# Substitutions at a minibinder interface with a *Salinimicrobium* protein

A phenylalanine projects from a helix of the target, a carboxymuconolactone decarboxylase family protein from *Salinimicrobium*, forming a hydrophobic patch with nearby leucines. Arginines border the patch, and a 90-residue minibinder is modelled against it. All structures and binding effects described here are computed predictions, not measurements.

Target sequence: MEEKIQHSKFTLCAIKGIQELDNCLDHCTIERSLLELIKLRASQIYDCEQCREMHTREARTTGYTLQRLFALKNWRESDEFNDREKAALAWTEAITSSSRQAAVDILHDDIRKIFDEQELVAITMAVTTVDSWSRLSLTVRSFEDLADVGE

Starting binder sequence: MKLLKRLEKKLEKIKKDLSADNVTDAAEEVADVKYDDDDDDEPFKDNEFFNEFVDFIEQFVISGADPEDFMEEAYEKLTRFYKKIKKEYQ

In the starting model, binder helices 2, 4 and 5 meet around that phenylalanine, target Phe70, while acidic residues on helix 2 pair with target Arg60. Each step makes substitutions in the parent sequence, the best binder so far, and is judged against it.

## Helix 2 and the loop after helix 4

The first step combines D21N, D25P, E28A and I57V. Binder Asp21 grazes target Gln67, to which Asp25 donates or accepts a hydrogen bond. Binder Glu28 forms a salt bridge with target Arg60 and rests on Thr65 and Leu66, the latter also touched by binder Ile57. The set is predicted to render the binder less potent at binding the target. No reliable pose emerges, although proline may disturb helix 2 and alanine cannot keep the salt bridge.

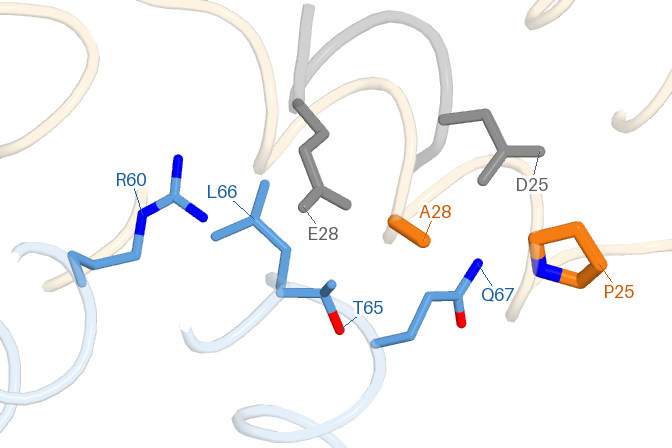
E28A and D25P, overlaid on the parent's pose near target Arg60, Thr65, Leu66 and Gln67, with old side chains gray, new ones orange and target residues blue. Dashes in these pictures mark polar contacts in a single prediction; the description keeps to bonds found in a majority of the models.

The next step pairs T24V with G64E. Binder Thr24 lies against target Leu66, Gln67 and Phe70, while Gly64, in a binder loop, just reaches target Lys73. The pair is a large predicted gain for binding and is carried forward. Val24 keeps the same neighbours, with a methyl in place of a hydroxyl. Glu64 lies along target Gln44 and Arg52, forming a salt bridge with the arginine and a backbone hydrogen bond with Lys73. Elsewhere, binder Glu58 pairs with target Arg60. Both the better hydrophobic match and the new charge pairing may contribute.

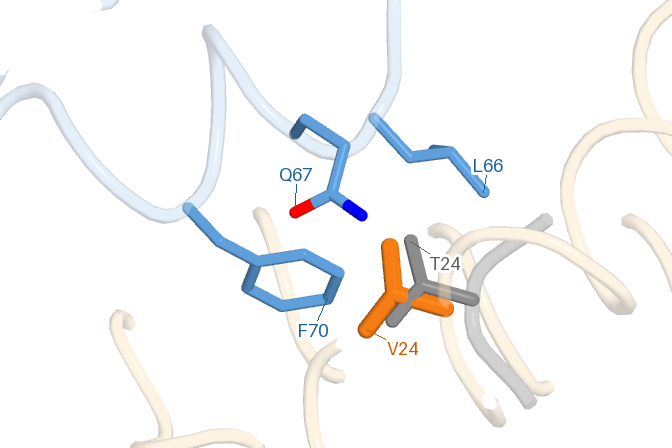
T24V beside target Leu66, Gln67 and Phe70.

D21H, A27V, E64F and P67V follow. Binder Asp21 has a backbone hydrogen bond with target Gln67, Ala27 skims target Leu66, Glu64 pairs with target Arg52, and Pro67 rests on target Phe70. In the prediction the change seems to hurt, and the parent sequence stands. His21 adds contact with target Gln67 and the valines keep their predecessors' partners, but Phe64 loses the salt bridge, as does binder Glu58. Lost charge pairing is a plausible cause, though not an isolated one.

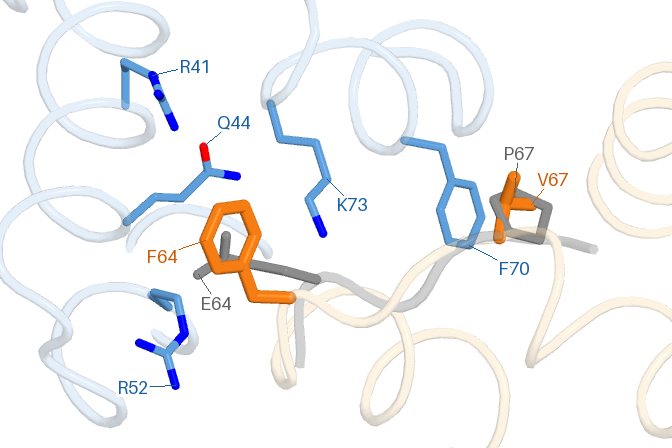
E64F and P67V with target Arg41, Gln44, Arg52, Phe70 and Lys73.

## Around target Arg60 and Arg52

E28D shortens the binder glutamate that pairs with target Arg60, touches Thr65 and Leu66, and now hydrogen-bonds to the Leu66 backbone. The variant's predicted binding outperforms that of the parent sequence, which it replaces. Asp28 retains these contacts and adds a hydrogen bond to the backbone of target Gln67, although binder Asp21 loses its bond to that residue. The shorter side chain probably places the carboxylate well for both arginine and backbone, with less flexibility to surrender on binding.

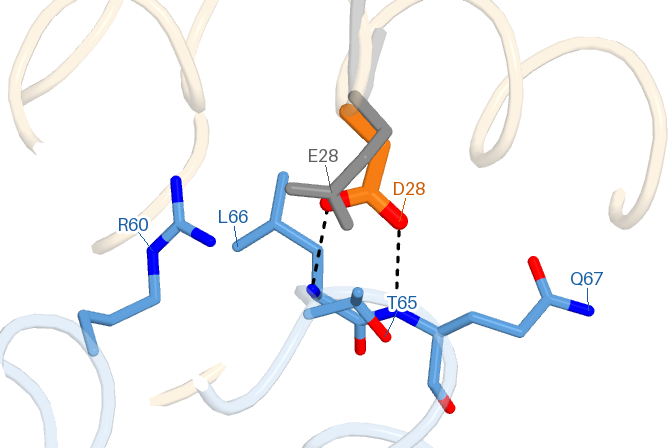
E28D beside target Arg60, Thr65, Leu66 and Gln67.

D28Q alters that same aspartate, together with V61N at a helix 4 valine seated on target Thr56, Leu69 and Phe70. With these substitutions, modelled binding weakens sharply, and neither is kept. Gln28 loses the links to target Arg60 and Gln67, Asn61 leaves the hydrophobic patch to hydrogen-bond with target Arg52, and the binder shifts. Removing a charge pair and nonpolar packing at once likely unsettles the interface.

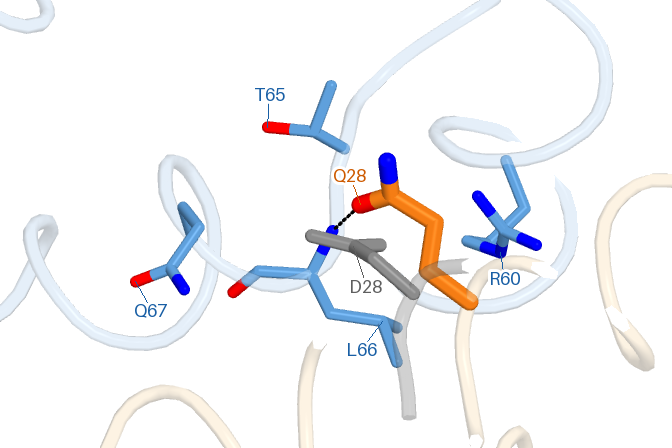
D28Q beside target Arg60, Thr65, Leu66 and Gln67.

E64Y, made alone, replaces the binder glutamate that pairs with target Arg52 but also lies near the like charge of target Asp47. It is predicted to render the binder less potent, so glutamate stays. Tyr64 hydrogen-bonds to target Arg41, touches Gln44 and Lys73, and keeps the backbone bond. These contacts apparently cannot repay the lost salt bridge, consistent with the earlier phenylalanine variant.

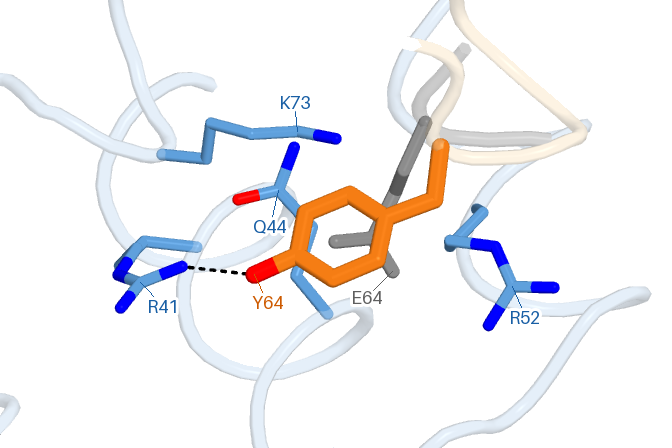
E64Y among target Arg41, Gln44, Arg52 and Lys73.

## The hydrophobic patch and its margins

I14V and A65V come next. Binder Ile14, in helix 1, has no lasting target contact, and the loop residue Ala65 brushes target Phe70 and Lys73. The pair is a computed gain for binding and enters the parent sequence. Val14 still lacks a steady partner, and Val65 only grazes target Phe70. Binder Glu64 is no longer close to target Asp47, which may ease repulsion, but the direct contacts do not explain the gain.

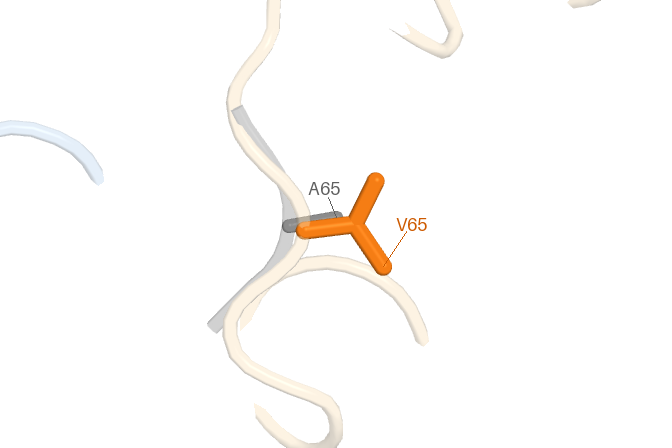
A65V, with no target residue near enough to be drawn.

The following step makes V24S, A31E, F60M and F70M. Binder Val24 sits on target Leu66, Gln67 and Phe70, and binder Ala31 has a backbone hydrogen bond with target Arg60. The binder's Phe60 and its own Phe70 both touch target Phe70. The change seems to hurt predicted binding badly and is discarded. Glu31 gains a salt bridge with target Arg60 and both methionines still reach the target's ring, but Ser24 retains only Gln67. A thinner covering of the hydrophobic patch may be responsible, along with binder Glu58 losing its salt bridge.

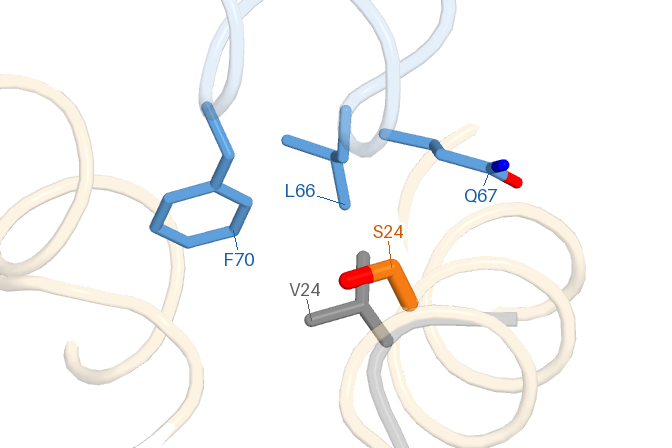
V24S beside target Leu66, Gln67 and Phe70.

D25I, A27G, Y35F and E58Q are tested together. Binder Asp25 and Ala27 lightly touch target Gln67 and Leu66, respectively, while Tyr35 leans on target Arg60 and Thr61, and Glu58 pairs with that arginine. The variant's computed binding falls far short of the parent sequence's, and it is set aside. Its placement is too uncertain to assign contacts. Glycine may loosen helix 2, and glutamine removes a charge facing target Arg60.

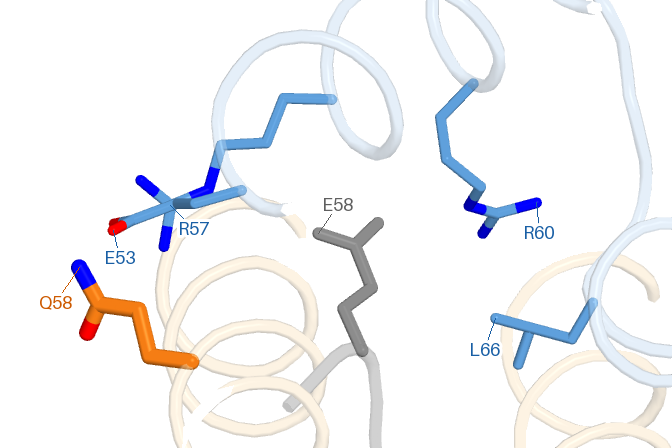
E58Q, overlaid on the parent's pose near target Glu53, Arg57, Arg60 and Leu66.

D21E and F60L alter a binder aspartate at the fringe of target Gln67 and a binder ring resting on target Phe70. With this pair, predicted binding holds roughly steady, and the parent sequence is retained. Glu21 makes a backbone hydrogen bond with target Gln67, while Leu60, joined by binder Ile57, touches target Phe70. An aliphatic side chain thus appears able to stand in for the aromatic one.

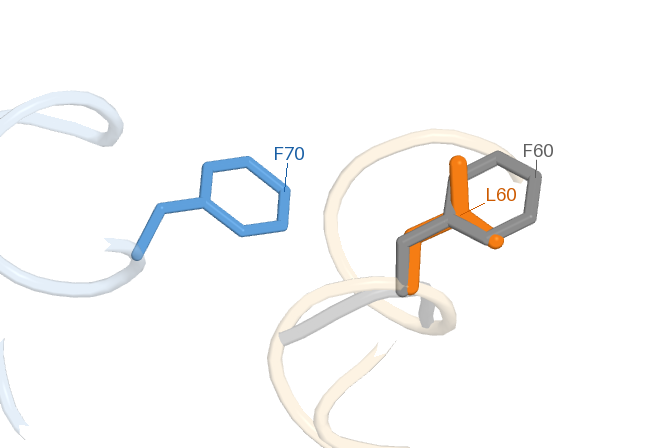
F60L against target Phe70.

The next step applies D21E and F60L to the same parent, adding D36N and S63N at binder residues without stable target contacts. This set is predicted to render the binder more potent, and all of it is kept. Glu21 and Leu60 behave as before, Asn36 finds no steady partner, and Asn63 brushes target Glu49 and Arg52. Comparison with the previous step implicates one or both asparagines, perhaps in concert with the other substitutions. The contacts offer no clear reason, since some are actually lost, including the salt bridge from binder Asp32 to target Arg60.

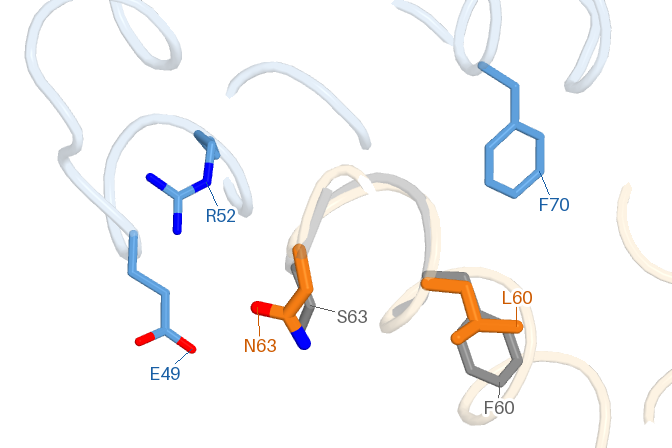
F60L and S63N with target Glu49, Arg52 and Phe70.

V24N, D25L, Y35D and V61I are then combined. Binder Val24 and Val61 together cover target Leu66, Leu69 and Phe70, while Asp25 skims target Gln67 and Tyr35 lies on target Arg60. The combination is a heavy predicted loss for binding and is dropped. No dependable pose is available. Polar asparagine may suit the patch poorly, but losing the tyrosine or enlarging position 61 could also matter.

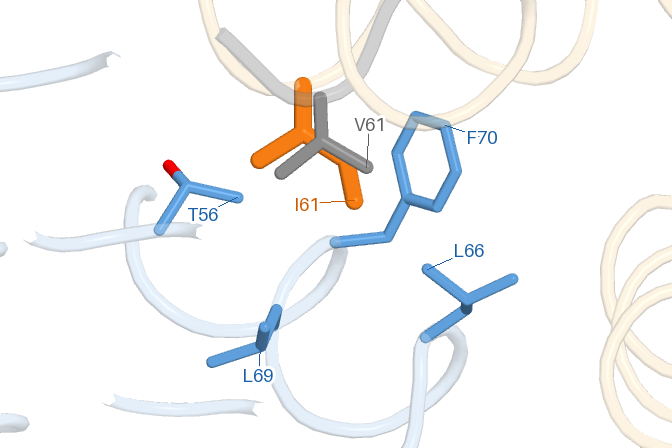
V61I, overlaid on the parent's pose near target Thr56, Leu66, Leu69 and Phe70.

## Binder helices facing target Arg60 and Phe70

D32Q and P67E change binder Asp32, now only marginally touching target Arg60, and Pro67, which rests on target Phe70. In the model the change seems to hurt greatly, leaving the parent sequence in place. Gln32 remains marginal, Glu67 makes no steady contact, and the binder shifts, breaking the hydrogen bond from its Asp28 to target Leu66. A carboxylate is probably a poor replacement for proline against an aromatic ring, although P67E is not tested alone.

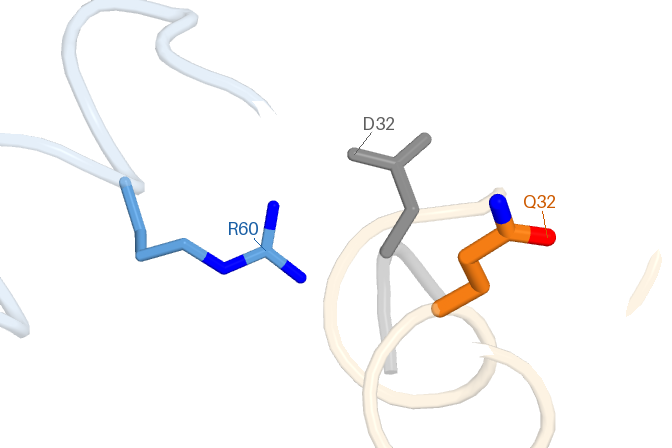
D32Q near target Arg60.

Another step introduces E21D, D28N, E64G and F70I. Binder Glu21 has a backbone bond with target Gln67, Asp28 and Glu64 pair with target Arg60 and Arg52, respectively, and binder Phe70 meets target Phe70. The variant's modelled binding greatly underperforms that of the parent sequence, which stays. Asn28 and Gly64 preserve hydrogen bonds involving backbone but lose the salt bridges, while Asp21 and Ile70 disengage. Binder Asp32 and Glu58 take up target Arg60, apparently without making good the combined losses.

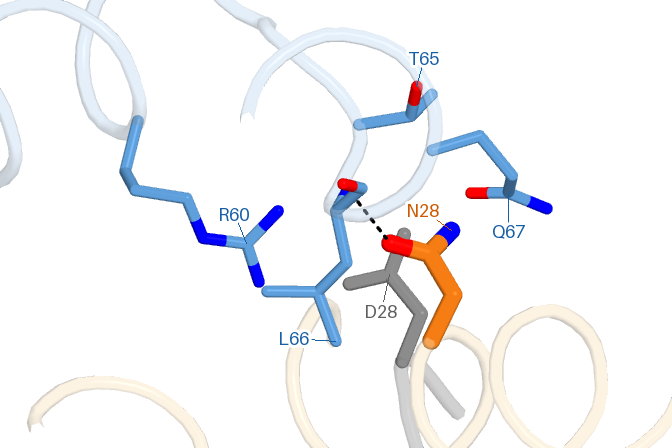
D28N beside target Arg60, Thr65, Leu66 and Gln67.

A27Q and E58D concern binder Ala27, at the edge of target Leu66, and binder Glu58, which has no persistent contact in this parent. With these substitutions, predicted binding weakens, and neither is adopted. Gln27 grazes target Leu66 and Phe70, and Asp58 grazes target Arg57. Binder Ile57 loses its contact with target Phe70, hinting at disturbed packing, but the cause is uncertain.

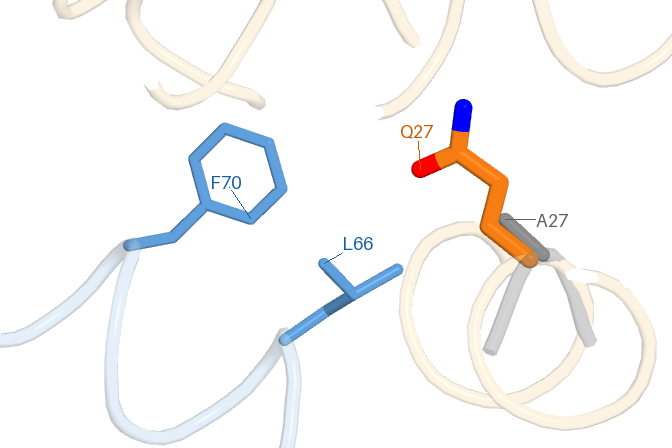
A27Q near target Leu66 and Phe70.

V24M alone replaces the binder valine lying against target Leu66, Gln67 and Phe70. It is predicted to render the binder far less potent, so valine remains. Met24 touches the same residues, but binder Ile57 again parts from target Phe70. The position seems to select for shape as well as hydrophobicity, with a long, flexible side chain fitting less well than a compact, branched one.

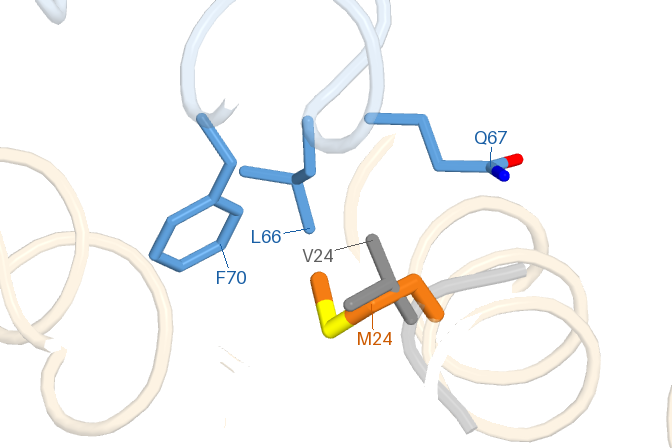
V24M beside target Leu66, Gln67 and Phe70.

## The interface as a whole

The best design carries I14V, D21E, T24V, E28D, D36N, F60L, S63N, G64E and A65V. Its predicted binding is far better than that of the starting sequence, and its interface is modelled with confidence.

Final binder sequence: MKLLKRLEKKLEKVKKDLSAENVVDAADEVADVKYNDDDDDEPFKDNEFFNEFVDFIEQLVINEVDPEDFMEEAYEKLTRFYKKIKKEYQ

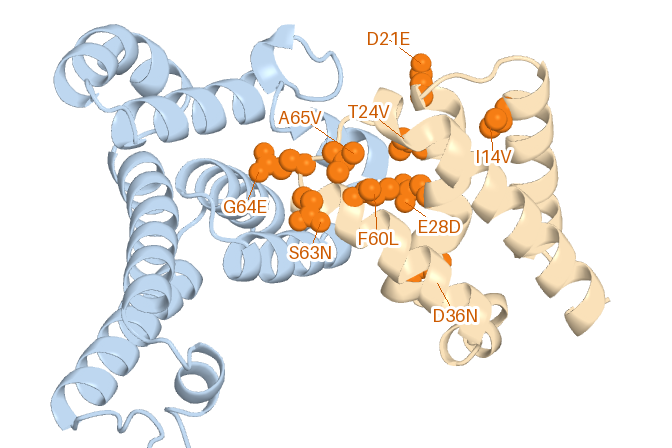
The final complex, with the target pale blue, the binder pale orange and side chains that differ from the start as orange spheres.

The predictions favor a closely fitted nonpolar surface over target Leu66, Leu69 and Phe70, supplied by binder Val24, Ile57, Leu60, Val61, Pro67 and Phe70. Valine fares best among the residues tried at position 24, whereas position 60 accepts leucine or phenylalanine. Alongside, binder Ile62 lies against target Arg52, Glu53 and Thr56, and binder Tyr35 against target Arg60.

At the border, the predictions favor acidic partners for the target's arginines: a short aspartate at binder position 28, reaching both Arg60 and the Leu66 backbone, and a glutamate at position 64 for Arg52. They disfavor methionine at position 24 and tyrosine at 64, each tested alone. On the less direct evidence of combined substitutions, they also disfavor neutralizing position 28, placing polar side chains at 24, 61 or 67, and introducing proline or glycine into helix 2.